Side-chain swaps in a minibinder against an Acinetobacter PemK/MazF family toxin

The target was a type II toxin-antitoxin system PemK/MazF family toxin from Acinetobacter.

Target sequence: MSEWKAEAGDAFFCQAGPKEHLFVVLFDPDTYPNEGYGKRLCIVSVNFTSVTIEKKIDPACIIEAGEHPFIQHQSFVLYERIQIMDHQHVCNCVNTGVYRPATKVSVELLDRIICGIQDSSFTPRKFKKLLK

Starting binder sequence: MTKEEKLEELWNIYQLFYQPDEPLTEYRGPGTIGINEDGEAVLDDEDKEWLMKKFNLSREELEEFLKEFVEYVKKKLSQ

Computed backbone of the complex, before any changes:
């Protein structure tokens, strides 16, 4: 009877283009009420990308291969793409298979990701203010 | 799949990138569909090819579909 509920640490894949993108929910959905977004319950998420020579790396949260089952190469968090998402929409998409659920992020890794929000120079000022 | 079903599926995939309180959507690289200042969809060629295969569209059909998708996004954001 388990249902994916978009709680803090929950993760999912969204295929947008030829590759899947791994997202993680940062906070339980009732942590930051979304009164400014049409009275809808929302979540805050980020995604990851692998470290490569070609990429401009955000050093705020570096994740080594194997710290999560689906992170197979050294990666960093894309804080510049931090976003607010409609809670019901994400839950519906995961539960109907439009997005694919992934293993929950460990508490230790999630804490590092959250701490990086303020540390990163790429996090939009709007989110640094919102998530203080 | 009907056109409306294709639009809804694309919306479900890409809703992540459209904030309710920010009417302009910036193109943010591969895997995104931006909407530029002229109201046109912006995405890279690899993603266009992926959409053509996904929805069995010719290039011409894709361009018209993307125009319709921009209007679909605007409708969804006004709800």
């Amino acid at each position: 009877m388990s249902e994916w509920k978009a709680e803090a640490g929950d993760a999912f894949f969204c295929q947008a283009g030829p590759k899947e993108h791994l997202f993680v929910v940062l906070f339980d959905p009732d942590t930051y009420p979304n009164e400014g977004y049409g009275k809808r319950l929302c979540i805050v998420s980020v995604n990851f990308t692998s470290v490569t020579i070609e990429k401009k790396i955000d050093p705020a949260c570096i994740i080594e291969a194997g710290e999560h089952p689906f992170i197979q190469h050294q990666s960093f968090v894309l804080y510049e793409r931090i976003q607010i998402m409609d809670h019901q929409h994400v839950c519906n998409c995961v539960n109907t298979g439009v997005y694919r659920p992934a293993t929950k992020v460990s508490v230790e890794l999630l804490d590092r990701i959250i701490c990086g929000i303020q540390d990163s120079s790429f996090t939009p000022r709007k989110f640094k203010k919102l998530l203080k | 799949m009907t056109k409306e079903e294709k639009l809804e599926e694309l919306w479900n995939i890409y809703q992540l990138f459209y904030q309710p309180d920010e009417p302009l959507t910036e193109y943010r690289g591969p895997g995104t569909i931006g909407i530029n200042e002229d109201g046109e969809a912006v995405l890279d060629d690899e993603d266009k090819e992926w959409l053509m295969k996904k929805f069995n569209l010719s290039r011409e059909e894709l361009e018209e579909f993307l125009k319709e998708f921009v209007e679909y996004v605007k409708k969804k954001l006004s709800q």

All structures and binding effects described here were predicted by computation, and none was measured.

The first mutant paired p.Gln19Leu with p.Asp47Trp. The binder's Gln19, in a loop, had hydrogen-bonded to the backbone of target Ile84, while Asp47, in its second helix, had grazed target Gly17 and Pro18. The predicted effect was strongly negative against the starting design, which remained the reference. No reliable pose emerged, perhaps partly because a leucine side chain cannot hydrogen-bond.

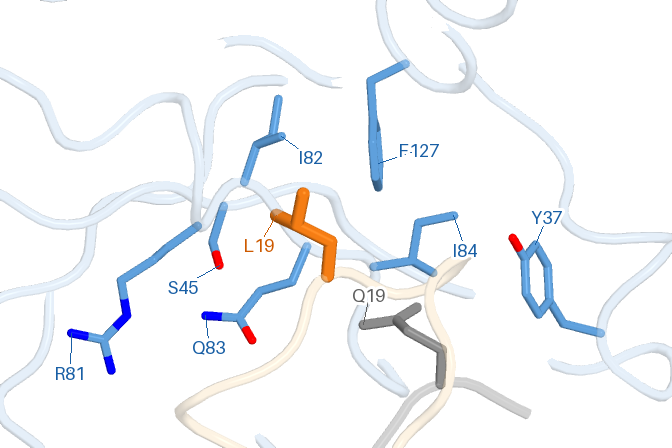
The p.Gln19Leu swap, laid onto the earlier pose near target Gln83 and Ile84, with the old side chain gray, the new one orange and target residues blue. Dashes in these pictures mark polar contacts in a single prediction; some don't hold up in repeat predictions, and the text doesn't count them.

Next, p.Gln19Leu was tested alone, replacing the same partner of the target's Ile84 backbone. Its predicted effect was negative. The binder again could not be placed with confidence, suggesting that this position needed a polar group.

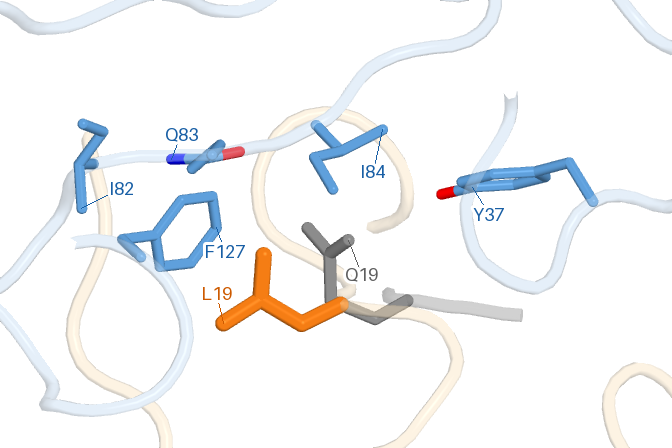
The p.Gln19Leu swap near target Tyr37, Gln83 and Ile84.

The loop swaps p.Glu22Asp and p.Pro30Tyr came together. Glu22 had formed a salt bridge with target Lys126, and Pro30 had brushed target His21 and Arg81. A large negative effect was predicted, with no dependable pose. Either the shorter acid or the loss of proline's rigidity could have been responsible.

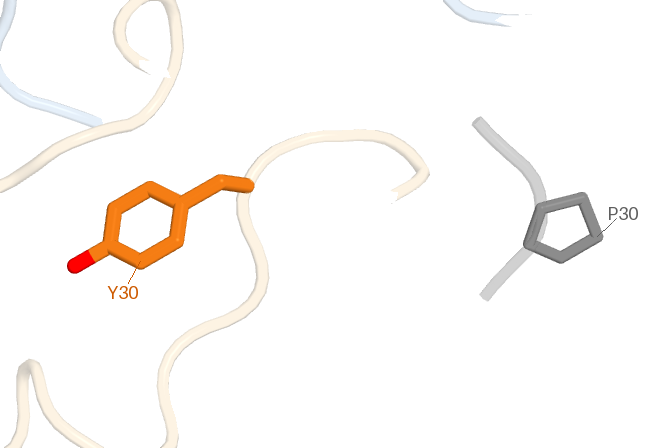
The p.Pro30Tyr swap, laid onto the earlier pose, with no target residue close enough to draw.

Another mutant combined p.Asn12Tyr, p.Gln15Glu, p.Glu22Asp and p.Asp47Gln. In the binder's first helix, Asn12 had hydrogen-bonded through its backbone to target His89 and Tyr99, and Gln15 had rested against and hydrogen-bonded to that histidine. Glu22 had paired with target Lys126, and Asp47 had skimmed target Gly17 and Pro18. The predicted effect came out negative. The pose was too uncertain to single out a cause.

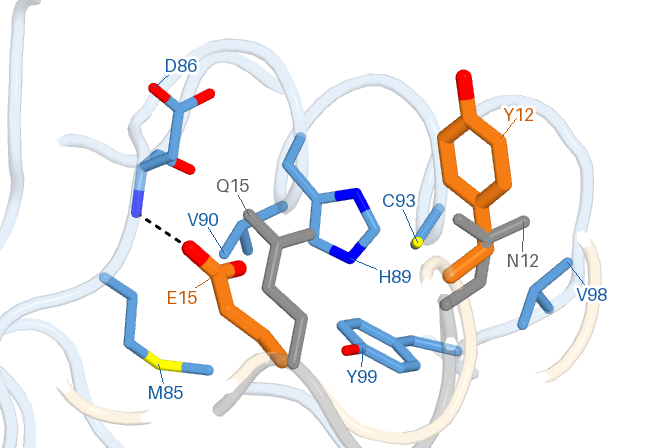
The p.Asn12Tyr and p.Gln15Glu swaps near target His89, Val98 and Tyr99.

The swaps p.Tyr14Phe, p.Gln15Met, p.Gln19Ser and p.Asp47Trp were then made together. Tyr14 had lain against target Ala16, Gln15 had engaged target His89, Gln19 had bonded to the target's Ile84 backbone, and Asp47 had sat at the edge of target Gly17 and Pro18. The predicted effect was strongly positive, and this mutant became the reference.

Trp47 now covered target Ala16, Gly17 and Pro18, Ser19 preserved the bond to Ile84, and Met15 leaned on His89, while Phe14 made no lasting contact. The binder's Leu16 left target Met85 and gained a backbone hydrogen bond to target Gln83. A broad ring plausibly suited the target's small loop residues, but no swap was isolated, and Trp47 had not been enough alongside Leu19.

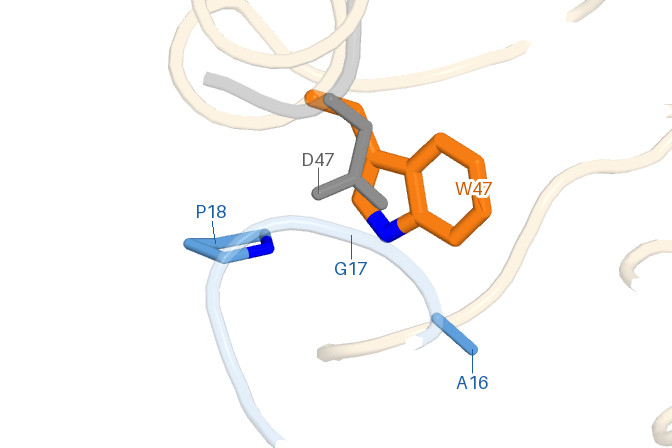
The p.Asp47Trp swap beside target Ala16, Gly17 and Pro18.

In the mutant with p.Asp21Glu and p.Trp50Arg, Asp21 had made a salt bridge to target Lys126, and Trp50 had stretched along target Gln15 to Pro18, hydrogen-bonding to the Gly17 backbone. The predicted effect was sharply negative, and no trustworthy pose was found. Flexible, charged arginine was probably a poor substitute for the flat ring, though the longer acid may also have mattered.

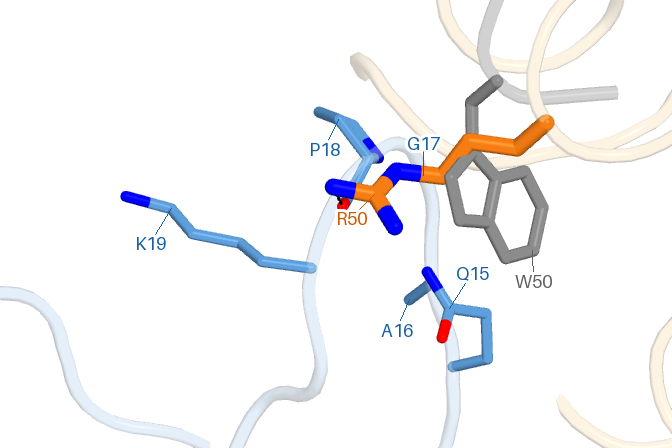
The p.Trp50Arg swap beside target Gln15 to Lys19.

The single swap p.Pro20Val changed a loop residue that had rested on target Tyr37. Its predicted effect was positive, making it the new reference. Val20 kept that contact, reached target Ile84 and Met85, and formed a backbone-to-backbone hydrogen bond with Ile84. Unlike proline, valine has an amide hydrogen to donate, which probably helped seat the loop. The binder's Ser19 and Asp21 also settled against target Gln83 and Ile84, respectively.

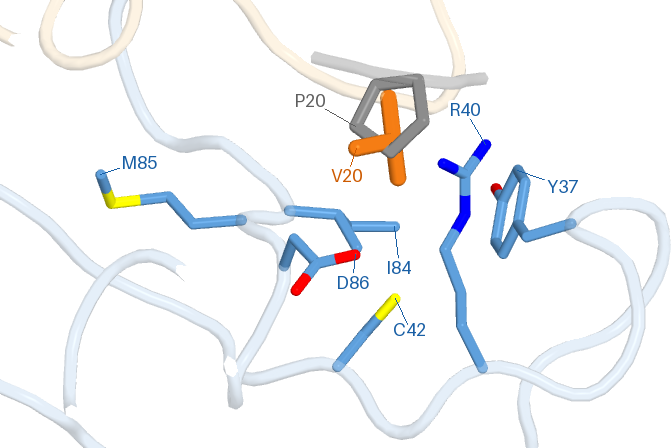
The p.Pro20Val swap among target Tyr37, Ile84 and Met85.

With p.Gly31Ala, a methyl group was added to a loop residue that had only grazed target Ala16 and His21. The predicted effect was negative. Ala31 made the same faint contacts, so these offered no explanation; the loop may have needed a backbone shape that glycine adopts more easily.

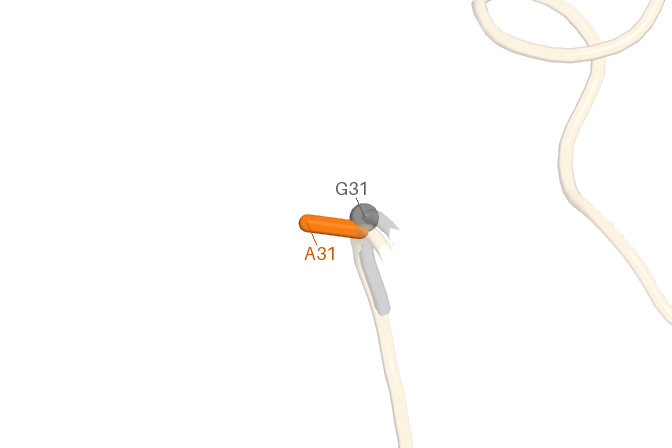
The p.Gly31Ala swap, with no target residue close enough to draw.

Then came p.Asn12Ser with p.Glu46Lys. Asn12 had nestled against target Cys93 and Val98, its backbone bonded to target Tyr99, and Glu46 had lain on target Pro18. The pair had a large negative predicted effect. Ser12 kept the backbone bond but lost the packing, Lys46 scarcely reached Pro18, and the binder's Arg28 lost contacts with target Arg81. Thinner contact at these sites was a likely cause.

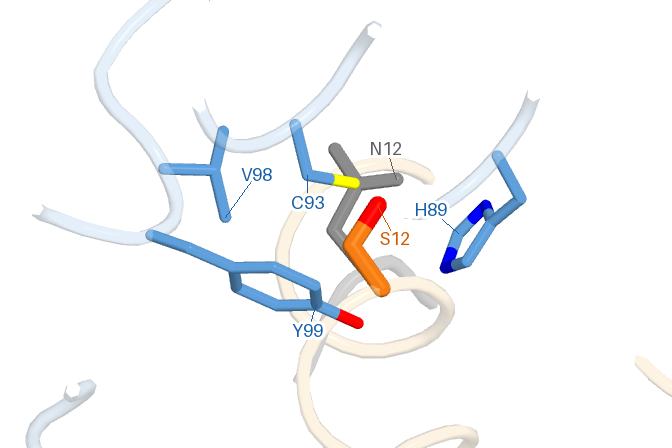
The p.Asn12Ser swap near target Cys93, Val98 and Tyr99.

Leucine entered the loop through p.Asp21Leu and p.Gly31Leu. Asp21 had touched target Tyr37 and Ile84 while pairing with Lys126, and Gly31 had lightly met target Ala16 and His21. The predicted effect proved strongly negative. Leu21 lay against target Ile84 and Phe127 without a salt bridge, and Leu31 remained peripheral. Losing both the charge and the flexible glycine probably outweighed the new nonpolar contact.

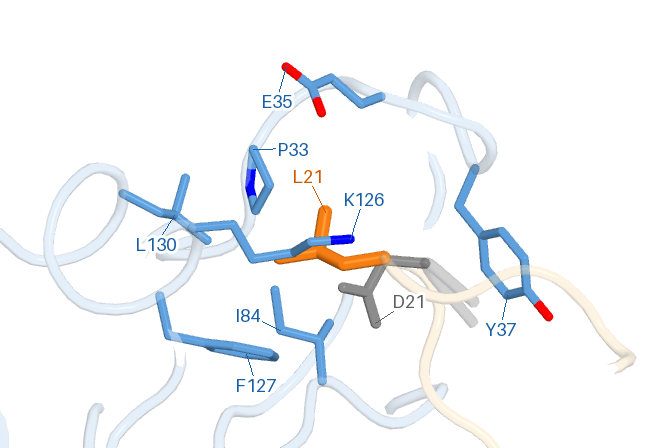
The p.Asp21Leu swap near target Ile84, Lys126 and Phe127.

A broader mutant carried p.Tyr18Val, p.Glu22Asp, p.Arg28His and p.Glu46Tyr. Tyr18 had skimmed target Gln83 and Ile84, Glu22 had only brushed target Lys126 in this reference, and Glu46 had rested on target Pro18. Arg28 had lain along target Arg81, hydrogen-bonding to it and to the Ile82 backbone. The predicted effect was heavily negative, without a credible pose. Histidine may have been too short to replace arginine, but the other swaps confounded that reading.

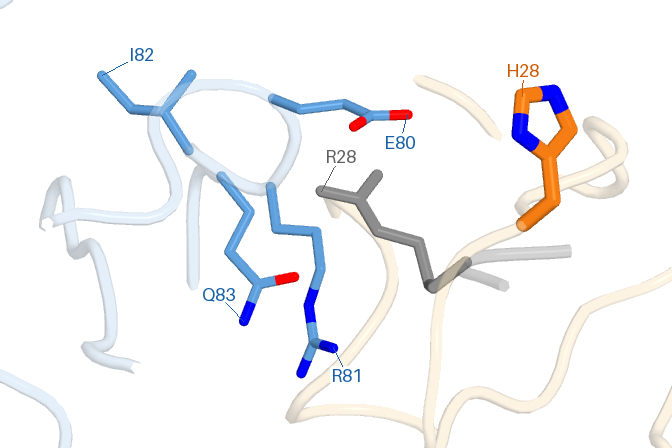
The p.Arg28His swap near target Glu80, Arg81 and Ile82.

For p.Ser19Pro with p.Gly29Ala, Ser19 had touched target Gln83 and bonded to the Ile84 backbone, while Gly29 had grazed target Arg81. Prediction gave a large negative effect. Ala29 pressed against Arg81 and Pro19 still met Gln83, but the binder's residues 19 and 20 both lost their hydrogen bonds to Ile84. Proline, rigid and unable to donate such a bond, probably unseated this stretch.

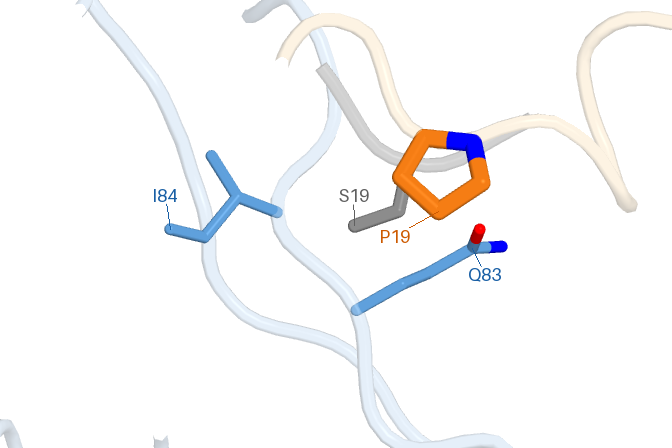
The p.Ser19Pro swap beside target Gln83 and Ile84.

The next mutant joined p.Tyr18Phe to p.Asp21Leu. Tyr18 had made slight contact with target Gln83 and Ile84, and Asp21 had met target Tyr37, Ile84 and Lys126. Here the predicted effect was strongly negative. Phe18 only brushed Gln83, while Leu21 fitted against target Tyr37, Ile84 and Phe127 with no salt bridge. Both Leu21 mutants thus suggested that packing could not replace the charge, although neither isolated it.

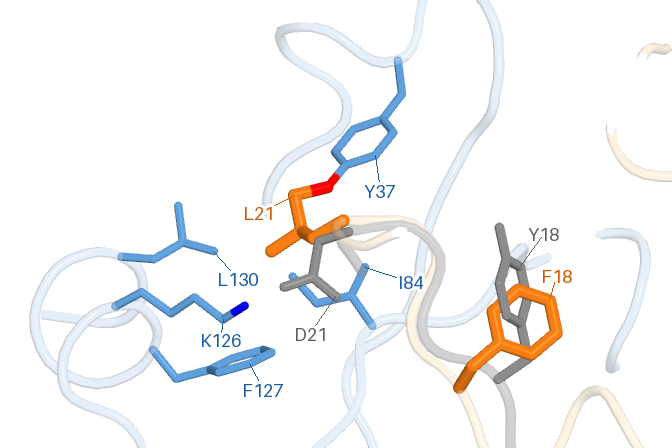
The p.Asp21Leu and p.Tyr18Phe swaps, with target Tyr37, Ile84 and Lys126.

The swaps p.Phe17Leu, p.Arg28Thr, p.Gly31Ala and p.Trp50Leu were tested as a set. Phe17 had packed against target Ala16 and His21, which Gly31 had grazed; Arg28 had bonded to target Arg81 and Ile82; and Trp50 had covered target Gln15 to Pro18. A strongly negative effect was predicted, and the pose was unresolved. Smaller side chains probably removed too much surface, and Ala31 had already been unfavorable alone.

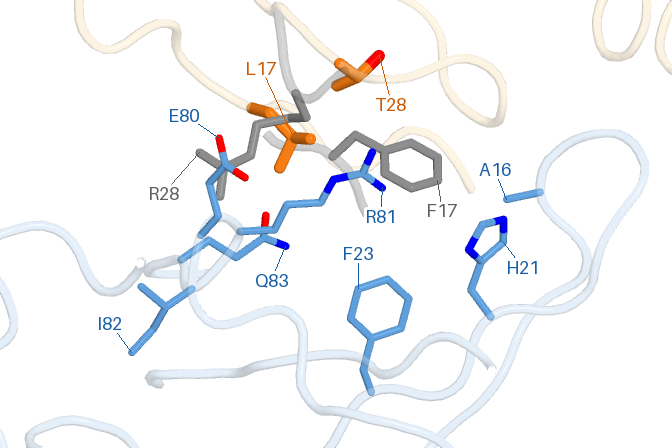
The p.Phe17Leu and p.Arg28Thr swaps, laid onto the earlier pose near target Ala16, His21 and Arg81.

Adjacent residues changed in p.Asp21Pro and p.Glu22Asp. Asp21 had paired with target Lys126 and touched Tyr37 and Ile84, while Glu22 had hardly reached the lysine. The predicted effect was negative by a wide margin. Asp22 took over the salt bridge, but Pro21 kept only Tyr37, and the binder's Val20 no longer packed against Ile84. An acid near the lysine was apparently not enough when the loop fitted less closely.

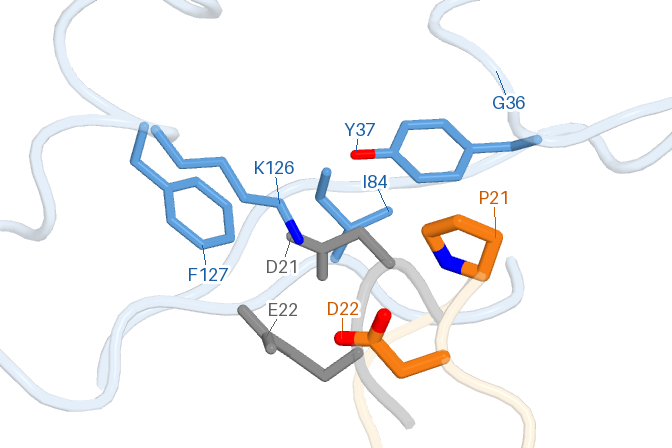
The p.Asp21Pro and p.Glu22Asp swaps near target Tyr37, Ile84 and Lys126.

In the first helix, p.Glu9Ala replaced a residue with no persistent target contact. The predicted effect was neutral, and the reference stayed unchanged. Ala9 made no lasting contact either, consistent with a position outside the interface.

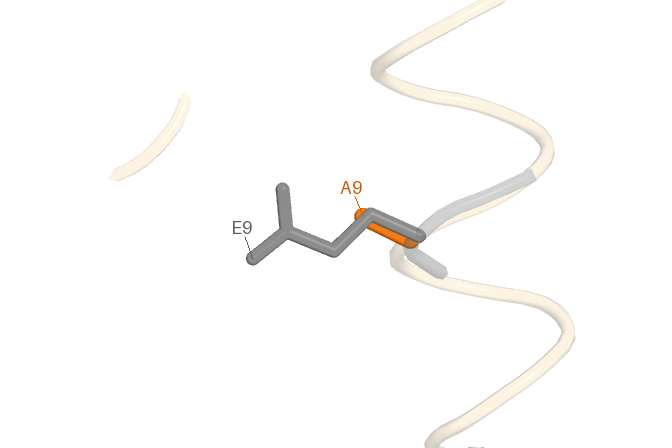
The p.Glu9Ala swap, with no target residue close enough to draw.

Another pair was p.Trp11Tyr and p.Glu26Lys. Trp11 had grazed target His89, and Glu26, in the loop, had made no stable contact. Their predicted effect was positive, and both were carried into the reference. Tyr11 still only brushed His89, Lys26 found no steady partner, and the binder's Arg28 lost its bond to the backbone of target Arg81, so the contacts did not explain the gain.

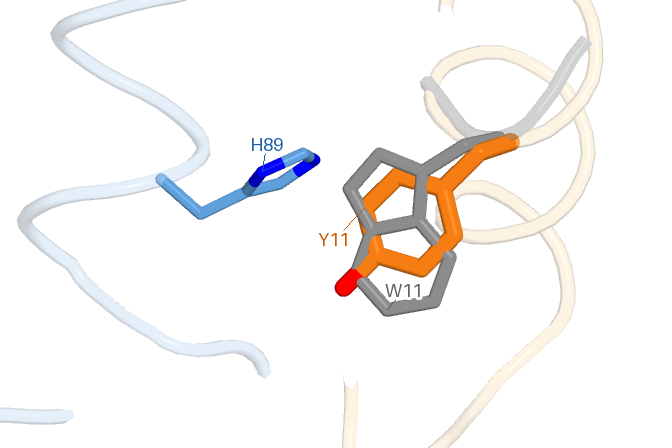
The p.Trp11Tyr swap beside target His89.

The swaps p.Trp47Ala and p.Trp50Thr replaced the rings that had together covered target Gln15 to Pro18, with Trp50 also bonding to the Gly17 backbone. The predicted effect was large and negative. Ala47 merely skimmed Gly17, and Thr50 packed against that residue alone, without the hydrogen bond. Small side chains seemingly could not cover this target loop.

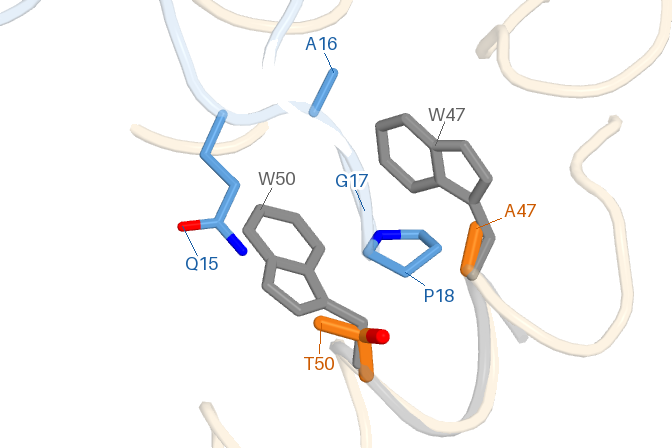
The p.Trp50Thr and p.Trp47Ala swaps beside target Gln15 to Pro18.

In the mutant with p.Leu16Ile and p.Phe17Lys, Leu16 had sat against target Cys14, Phe23 and Tyr99, its backbone bonded to Gln83, and Phe17 had lain on target Ala16 and His21. The predicted effect was strongly negative. The binder shifted: Ile16 moved to target Asp86 and His89, Lys17 turned to target Gln83, and Asn12 lost target Cys93 and Tyr99. Altered branching and a new charge probably spoiled the helix's fit to this largely nonpolar patch.

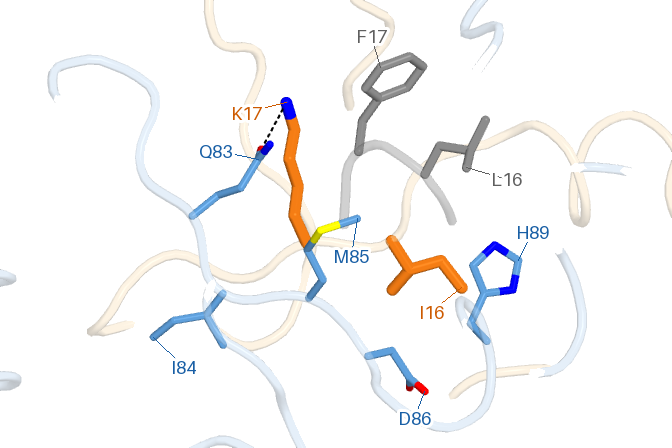
The p.Leu16Ile and p.Phe17Lys swaps, with the old binder laid onto the new pose near target Gln83, Asp86 and His89.

The best design overall carried p.Trp11Tyr, p.Tyr14Phe, p.Gln15Met, p.Gln19Ser, p.Pro20Val, p.Glu26Lys and p.Asp47Trp. Their combined predicted effect was strongly positive relative to the start, and the interface was modelled with confidence.

Final binder sequence: MTKEEKLEELYNIFMLFYSVDEPLTKYRGPGTIGINEDGEAVLDDEWKEWLMKKFNLSREELEEFLKEFVEYVKKKLSQ

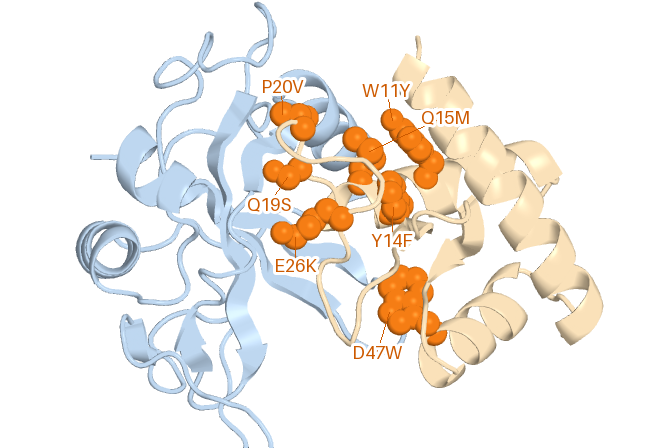
The whole final complex, with the target pale blue, the binder pale orange and side chains that differ from the start as orange spheres.

The predictions favored a first helix with nonpolar Leu16 against target Cys14, Phe23 and Tyr99, aromatic Phe17 against target Ala16 and His21, Asn12 against target Cys93 and Val98, and Met15 on target His89. On the second helix, they favored large rings at 47 and 50 over target Gln15 to Pro18. In the binder's loop, they favored a hydrogen-bond donor at 19 and valine with its free amide at 20, both bonding to target Ile84, along with Asp21 and Glu22 near target Lys126, Arg28 by target Arg81 and Gln83, and glycine at 31.

Single swaps argued against leucine at binder position 19 and alanine at 31. Less directly, combined swaps argued against proline at 19 or 21, an uncharged residue at 21, lysine at 17, and smaller replacements for Asn12, Arg28, Trp47 or Trp50.